# Review of a minibinder for an ArsR/SmtB family transcription factor

The binder covered a largely hydrophobic, mostly helical surface of a bacterial ArsR/SmtB family metalloregulator, formed by residues near both ends of the target chain and edged by charged side chains. The structures were modeled, so every effect on binding described here is a prediction.

Target sequence: MASRTAVDDALLQRFQAVAEETRFRIVQLLAEGERCVCELQDELDAAQSRLSFHLRKLKDAGVVADRRDGRWVYYSLVPESLEAMRGFLGEVKPAERWRDGAGGETCCG

Starting binder, 63 residues: SDDEEKLEKAVKLADKYVEALFNGKPVSPESVKKLPALIKILFSGNPSSDELDEFLDFFDEED

Folding the sequences together gives this model.
Amino acid sequence: MASRTAVDDALLQRFQAVAEETRFRIVQLLAEGERCVCELQDELDAAQSRLSFHLRKLKDAGVVADRRDGRWVYYSLVPESLEAMRGFLGEVKPAERWRDGAGGETCCG
Amino acid sequence: SDDEEKLEKAVKLADKYVEALFNGKPVSPESVKKLPALIKILFSGNPSSDELDEFLDFFDEED
Repeated sequence: MASRTAVDDALLQRFQAVAEETRFRIVQLLAEGERCVCELQDELDAAQSRLSFHLRKLKDAGVVADRRDGRWVYYSLVPESLEAMRGFLGEVKPAERWRDGAGGETCCG
Repeated sequence: SDDEEKLEKAVKLADKYVEALFNGKPVSPESVKKLPALIKILFSGNPSSDELDEFLDFFDEED
């Protein structure tokens, strides 16, 4: 039985959630900005029930989040989730990396 | 080493798909269908040389 941490399980779930044609496309559309469900249906030419299924899978994996604004439901990417996927790939590569861009701040003036 | 280079190729391929999520570059359905195999390689821990070869050959078909 392979040992897996909760972090590895969450990352695996995120990669698996985007490794499907419809969900890959949903994430690409949301990378352009927040969208309501009707816009996603239109862009994907998808039945609402099928779209709802895919959005739920992405939401359960933490890749997208929803919010309600009056009568509309909007979806957006969770940037921390995709950044974690990038960070994982950096750990597999020889190129280590830092957490954020913290860069060259002057100490005092 | 040869296995390290093959793993690096698999990681670069995964990085390409993650970047495609952000930048919206089209990815063919055939390429997306291959992503589960890529994910298995990335999460296997110690993929063998044979596993890496099979995976890379699988993706080379699409080019």

The starting binder, the first lead, lay against this surface with two helices. All edits refer to binder residues.

1. Val11Lys/Ile39Val changed both helices: Val11 had touched target Leu89, Val92 and Lys93, and Ile39 target Phe15. The design ranked far lower. Val39 kept Phe15 and added Leu12, but Lys11 only grazed Leu89, suggesting that a charged side chain suited this nonpolar patch poorly.

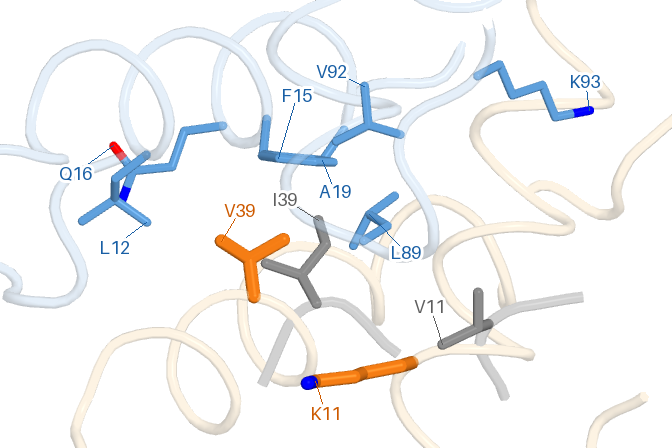
Ile39Val and Val11Lys near target Phe15, Leu89 and Val92, with old side chains gray, new ones orange and target residues blue. Each close-up shows one of several predicted models, with close polar atoms joined by dashes; a bond that most other predictions lack is treated as absent in the text.

2. Tyr17Arg/Pro29Leu replaced residues resting on target Phe24 and Glu21, respectively. Predicted affinity increased, and this became the current lead. The pose shifted: Arg17 had no lasting contact, Leu29 reached both Glu21 and Phe24, and binder Asp15 took over from Glu19 in a salt bridge with target Arg86. Leucine's cover of the aromatic ring may have helped, though neither edit was tested alone.

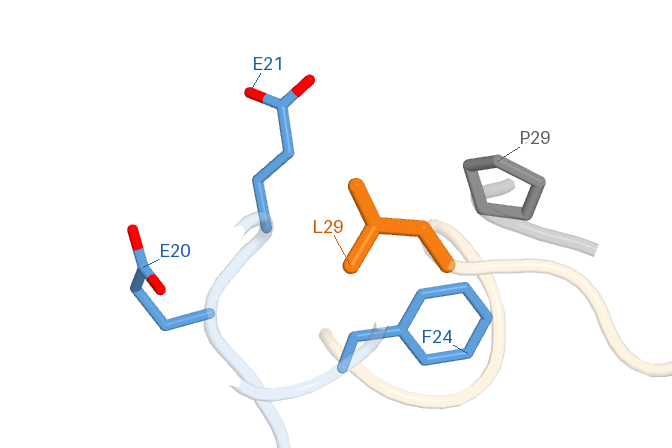
Pro29Leu beside target Glu20, Glu21 and Phe24, with the old binder laid onto the new pose.

3. Val32Phe/Phe43Lys altered the second helix, where Val32 had met target Val18, Ala19 and Phe24, and Phe43 target Phe88. This was a poorer predicted binder. Phe32 added target Phe15, while Lys43 left Phe88 for Asp8 and a salt bridge with Asp9. Binder Leu21 lost target Val18, so the larger ring may have disturbed nearby packing.

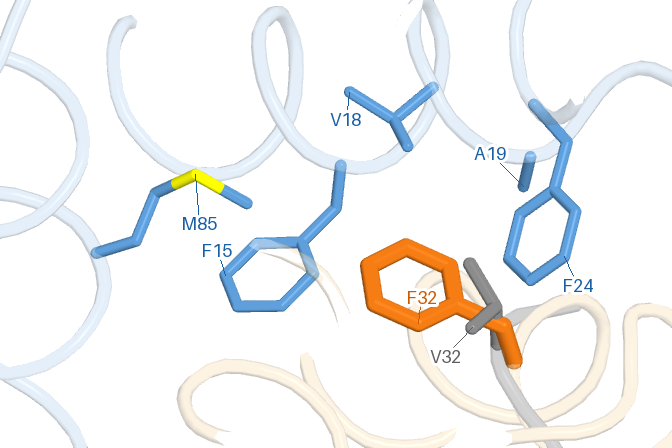
Val32Phe among target Phe15, Val18, Ala19 and Phe24.

4. In Lys12Glu/Asp15Met/Phe22Lys/Pro36Val, Lys12 had lacked a stable contact and Asp15 had paired with target Arg86. Phe22 had lain against target Val63, Leu77, Leu82 and Met85, and Pro36 against Phe15, Gln16 and Ala19. Predicted affinity decreased sharply. No reliable pose emerged, leaving the cause open, although methionine could not have kept the salt bridge.

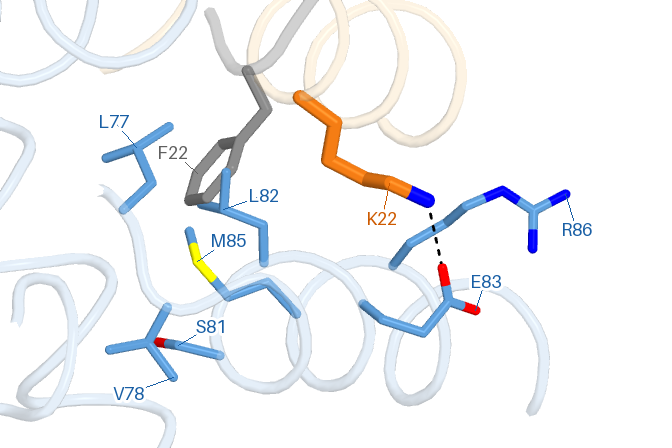
Phe22Lys near target Leu77, Leu82, Glu83 and Met85.

5. Glu19Asp/Leu29Phe/Phe43Asp/Ser44Gly changed residues touching target Arg86 (Glu19), Glu21 and Phe24 (Leu29), and Phe88 (Phe43), plus the uninvolved Ser44. The ranking was essentially unchanged, and the current lead stayed. Asp19 formed a salt bridge with Arg86, Phe29 added target Ala19 and Glu20, and Asp43 hydrogen-bonded to the target Val7 backbone. Binder Leu42 picked up Phe88, perhaps compensating for the missing ring.

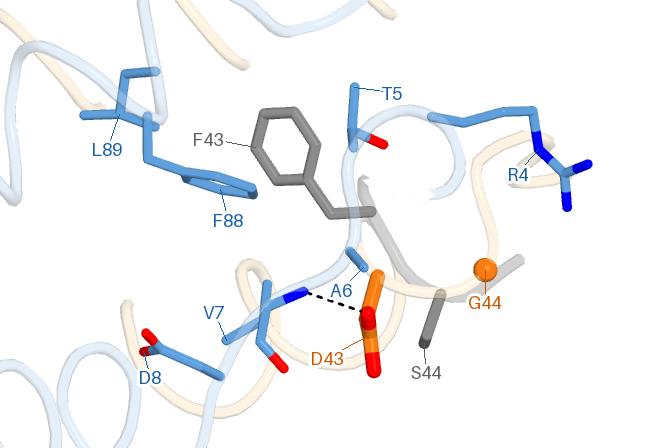
Phe43Asp and Ser44Gly near target Arg4, Val7 and Phe88.

6. Val18Ile/Asn23Gln/Leu35Val/Pro36Lys involved three residues bearing on target Phe15: Val18, Leu35 and Pro36. Asn23 had only brushed target Ala31 and Leu82. The edits were expected to reduce affinity greatly. The model gave no dependable pose; reshaping so much of the packing around one ring may have spoiled the fit.

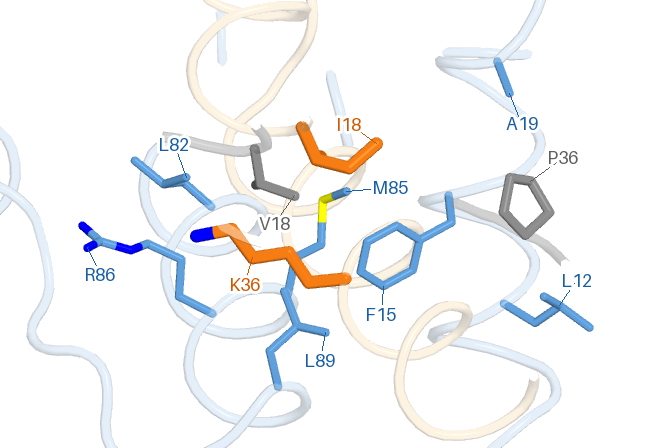
Val18Ile and Pro36Lys near target Phe15, Ala19 and Met85, overlaid on the earlier pose.

7. Glu19Thr/Phe22Tyr edited the contact with target Arg86 and the ring lying against target Leu77, Leu82 and Met85. Predicted affinity held about level, so neither edit was kept. Thr19 barely reached Arg86, while Tyr22 retained those three partners, lost Val63 and hydrogen-bonded to target Ser81. Both positions apparently had some latitude.

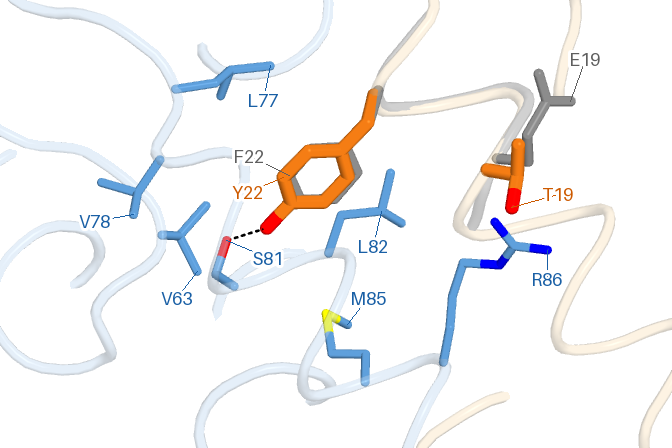
Phe22Tyr and Glu19Thr near target Ser81, Leu82 and Arg86, with the old binder laid onto the new pose.

8. Val11Phe/Val18Leu/Asn23His/Ser28Gly enlarged the valines touching target Leu89 (Val11) and Phe15 and Met85 (Val18), and changed two marginal contacts. It ranked lower than the current lead. Leu18 kept its partners and His23 reached target Trp98, but Phe11 and binder Ala14 both lost Leu89. As with lysine, a larger residue at 11 seemed to fit poorly.

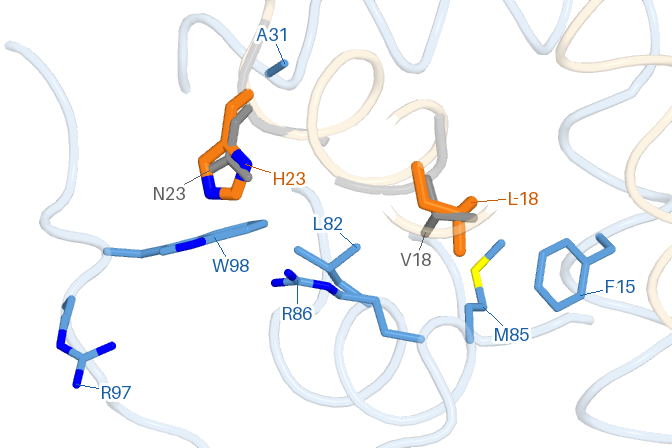
Val18Leu and Asn23His near target Phe15, Met85 and Trp98.

9. Asp3Tyr/Leu7Phe/Phe22Lys/Phe43Leu replaced two residues without steady contacts, along with Phe22 by target Leu82 and Met85 and Phe43 on target Phe88. The result was a better predicted binder and became the current lead. Tyr3 met target Trp98, Phe7 covered Val92, Lys93 and Pro94, and Leu43 touched Asp8 and Phe88. Lys22 lay along Leu82 and formed a salt bridge with Glu83, despite the nearby positive Arg86. The extended interface plausibly helped, and Lys22 alone was unlikely to explain design 4.

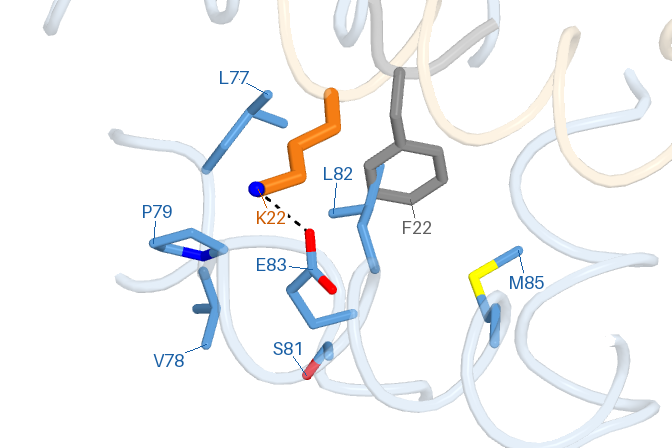
Phe22Lys beside target Pro79, Leu82 and Glu83.

10. Tyr3Asp/Leu29Pro/Pro36Gln/Leu43Phe restored three starting residues and replaced Pro36. The outgoing side chains had touched target Trp98, Glu21/Phe24, Phe15/Gln16/Ala19 and Asp8/Phe88, respectively. The design ranked much lower and could not be placed with confidence. The reversions had each been compatible with earlier poses, which cast suspicion on Gln36 without isolating it.

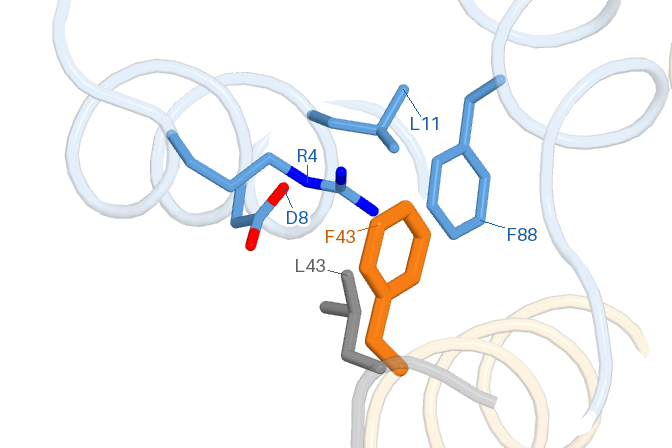
Leu43Phe near target Asp8, Leu11 and Phe88, overlaid on the earlier pose.

11. In Asp15Thr/Val18Thr/Val32Asn/Lys33Gly, Asp15 had paired with target Arg86, Val18 had touched Phe15, Leu82, Met85 and Arg86, and Val32 had met Val18, Ala19 and Phe24 on the target. Lys33 had skimmed target Ala19. Predicted affinity decreased steeply, with no trustworthy pose. Polar groups in place of two packed valines were probably costly, as was removing the acid.

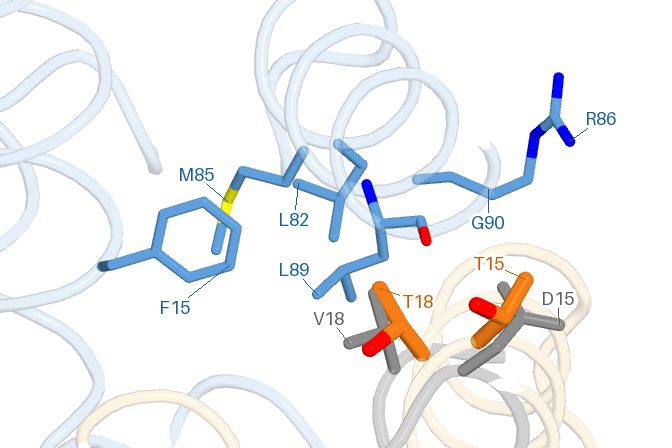
Val18Thr and Asp15Thr near target Phe15, Met85 and Arg86.

12. Ala14Glu/Val32Ala changed the alanine against target Leu89 and the valine against target Val18, Ala19 and Phe24. This was a far poorer predicted binder, and its position remained uncertain. Glutamate may have forced charge and bulk against the leucine, while alanine may have left a gap.

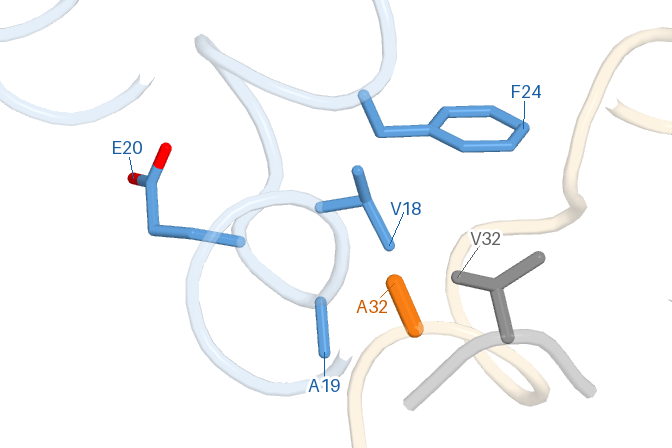
Val32Ala near target Val18, Ala19 and Phe24, overlaid on the earlier pose.

13. Glu4Asn/Glu19Asp/Ile39Val/Pro47Met replaced Glu4, which had touched target Arg99 close to the like-charged Asp100, and the noncontacting Pro47. Glu19 had rested on target Arg86, and Ile39 on Leu12, Phe15 and Phe88. The set was expected to enhance affinity and became the current lead. Asp19 added a salt bridge to Arg86, Val39 kept its partners, and binder Leu42 gained target Phe88 and Val92. Asn4 grazed target Pro94, and Met47 stayed clear. Better charge matching may have contributed, although Asp19 had brought no net gain in design 5. Val39's presence here pointed toward Lys11 as the liability in design 1.

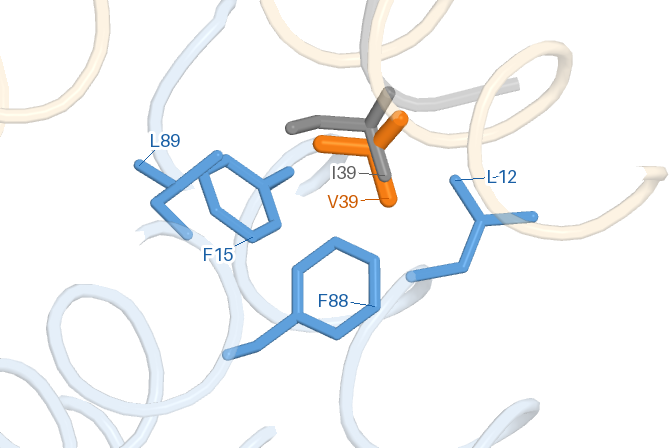
Ile39Val among target Leu12, Phe15 and Phe88.

14. Asp19Gln/Leu21Met/Val39Arg/Leu42Ile altered an Arg86 salt bridge and three nonpolar contacts: Leu21 on target Val18, Phe24 and Val27, Val39 on Leu12, Phe15 and Phe88, and Leu42 on Phe88 and Val92. The ranking fell a long way. Without a credible pose the cause was unclear, but arginine seemed ill suited to the hydrophobic pocket around position 39.

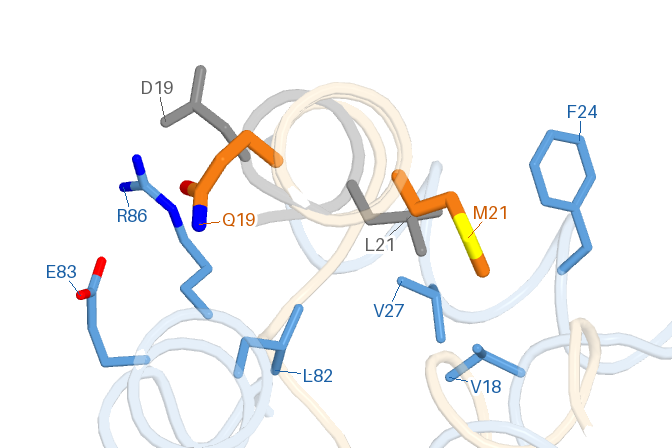
Leu21Met and Asp19Gln near target Phe24, Val27 and Arg86, overlaid on the earlier pose.

15. Asp15Gln/Leu29Glu/Pro36Ala/Leu43Tyr changed residues contacting target Arg86/Leu89, Glu21/Phe24, Phe15/Gln16/Ala19 and Asp8/Phe88, respectively. Predicted affinity decreased greatly. Gln15 traded its salt bridge for a hydrogen bond to the Arg86 backbone, Glu29 brought negative charge beside Glu21, and Ala36 kept only Phe15. Tyr43 left Phe88 and hydrogen-bonded to target Asp9. Repulsion and thinner packing probably outweighed the new hydrogen bonds.

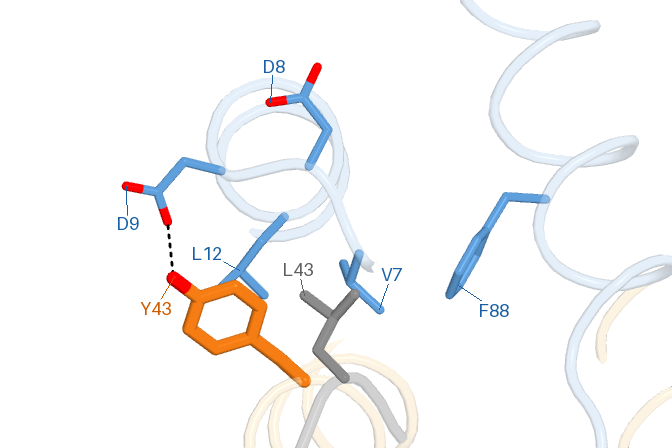
Leu43Tyr near target Val7, Asp9, Leu12 and Phe88.

16. Ser1Tyr/Asp19Trp/Val39Met/Gly45Leu enlarged the free Ser1, Asp19 on target Arg86, Val39 against target Leu12, Phe15 and Phe88, and Gly45, which had just reached target Ala95. The design ranked far below the current lead and yielded no convincing pose. Crowding was a plausible cause, though no single edit could be blamed.

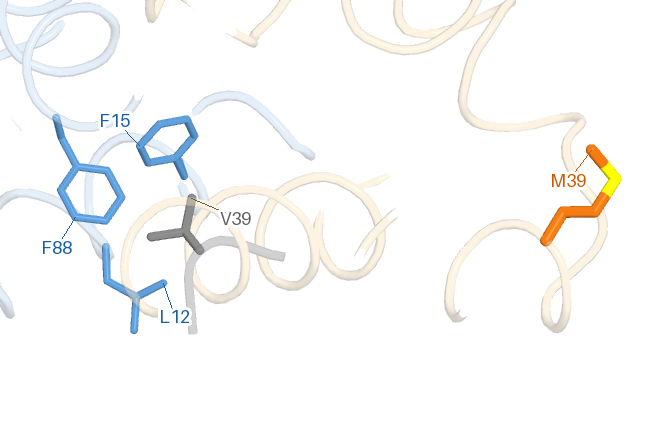
Val39Met near target Leu12, Phe15 and Phe88, overlaid on the earlier pose.

Design 13 was the best overall, combining the edits of designs 2, 9 and 13. It ranked far higher than the start and had a confidently modeled interface.

Final sequence: SDYNEKFEKAVKLADKRVDALKNGKPVSLESVKKLPALVKILLSGNMSSDELDEFLDFFDEED

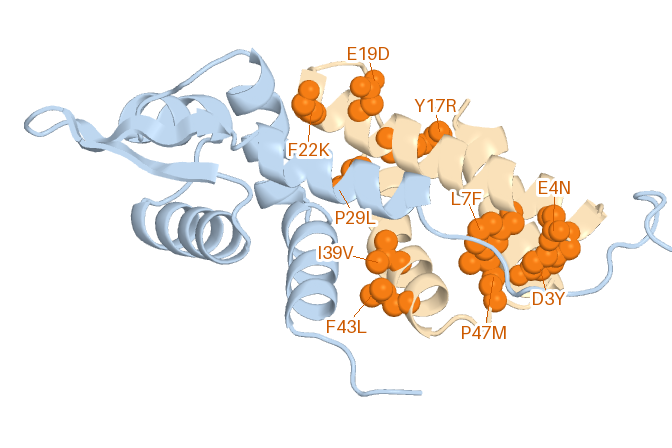
The final complex, with the target pale blue, the binder pale orange and side chains that differ from the start as orange spheres.

The predictions favored compact nonpolar side chains at the center: binder Val18, Leu35, Pro36 and Val39 around target Phe15, and Leu21, Val27, Leu29 and Val32 around target Phe24. Binder Phe7, Val11, Ala14, Leu42 and Leu43 covered the target stretch from Phe88 to Pro94. At the edge, they favored acids at binder 15 and 19 facing target Arg86, and accommodated lysine at 22 facing target Glu83, though positions 19, 22 and 43 allowed alternatives.

Every design that replaced binder Val11, Asp15, Val18, Val32 or Pro36 ranked lower, always alongside other edits. The predictions therefore favored keeping those residues and avoiding charge at binder 11, 14 and 39, extra bulk in the packed center, and an acid beside target Glu21.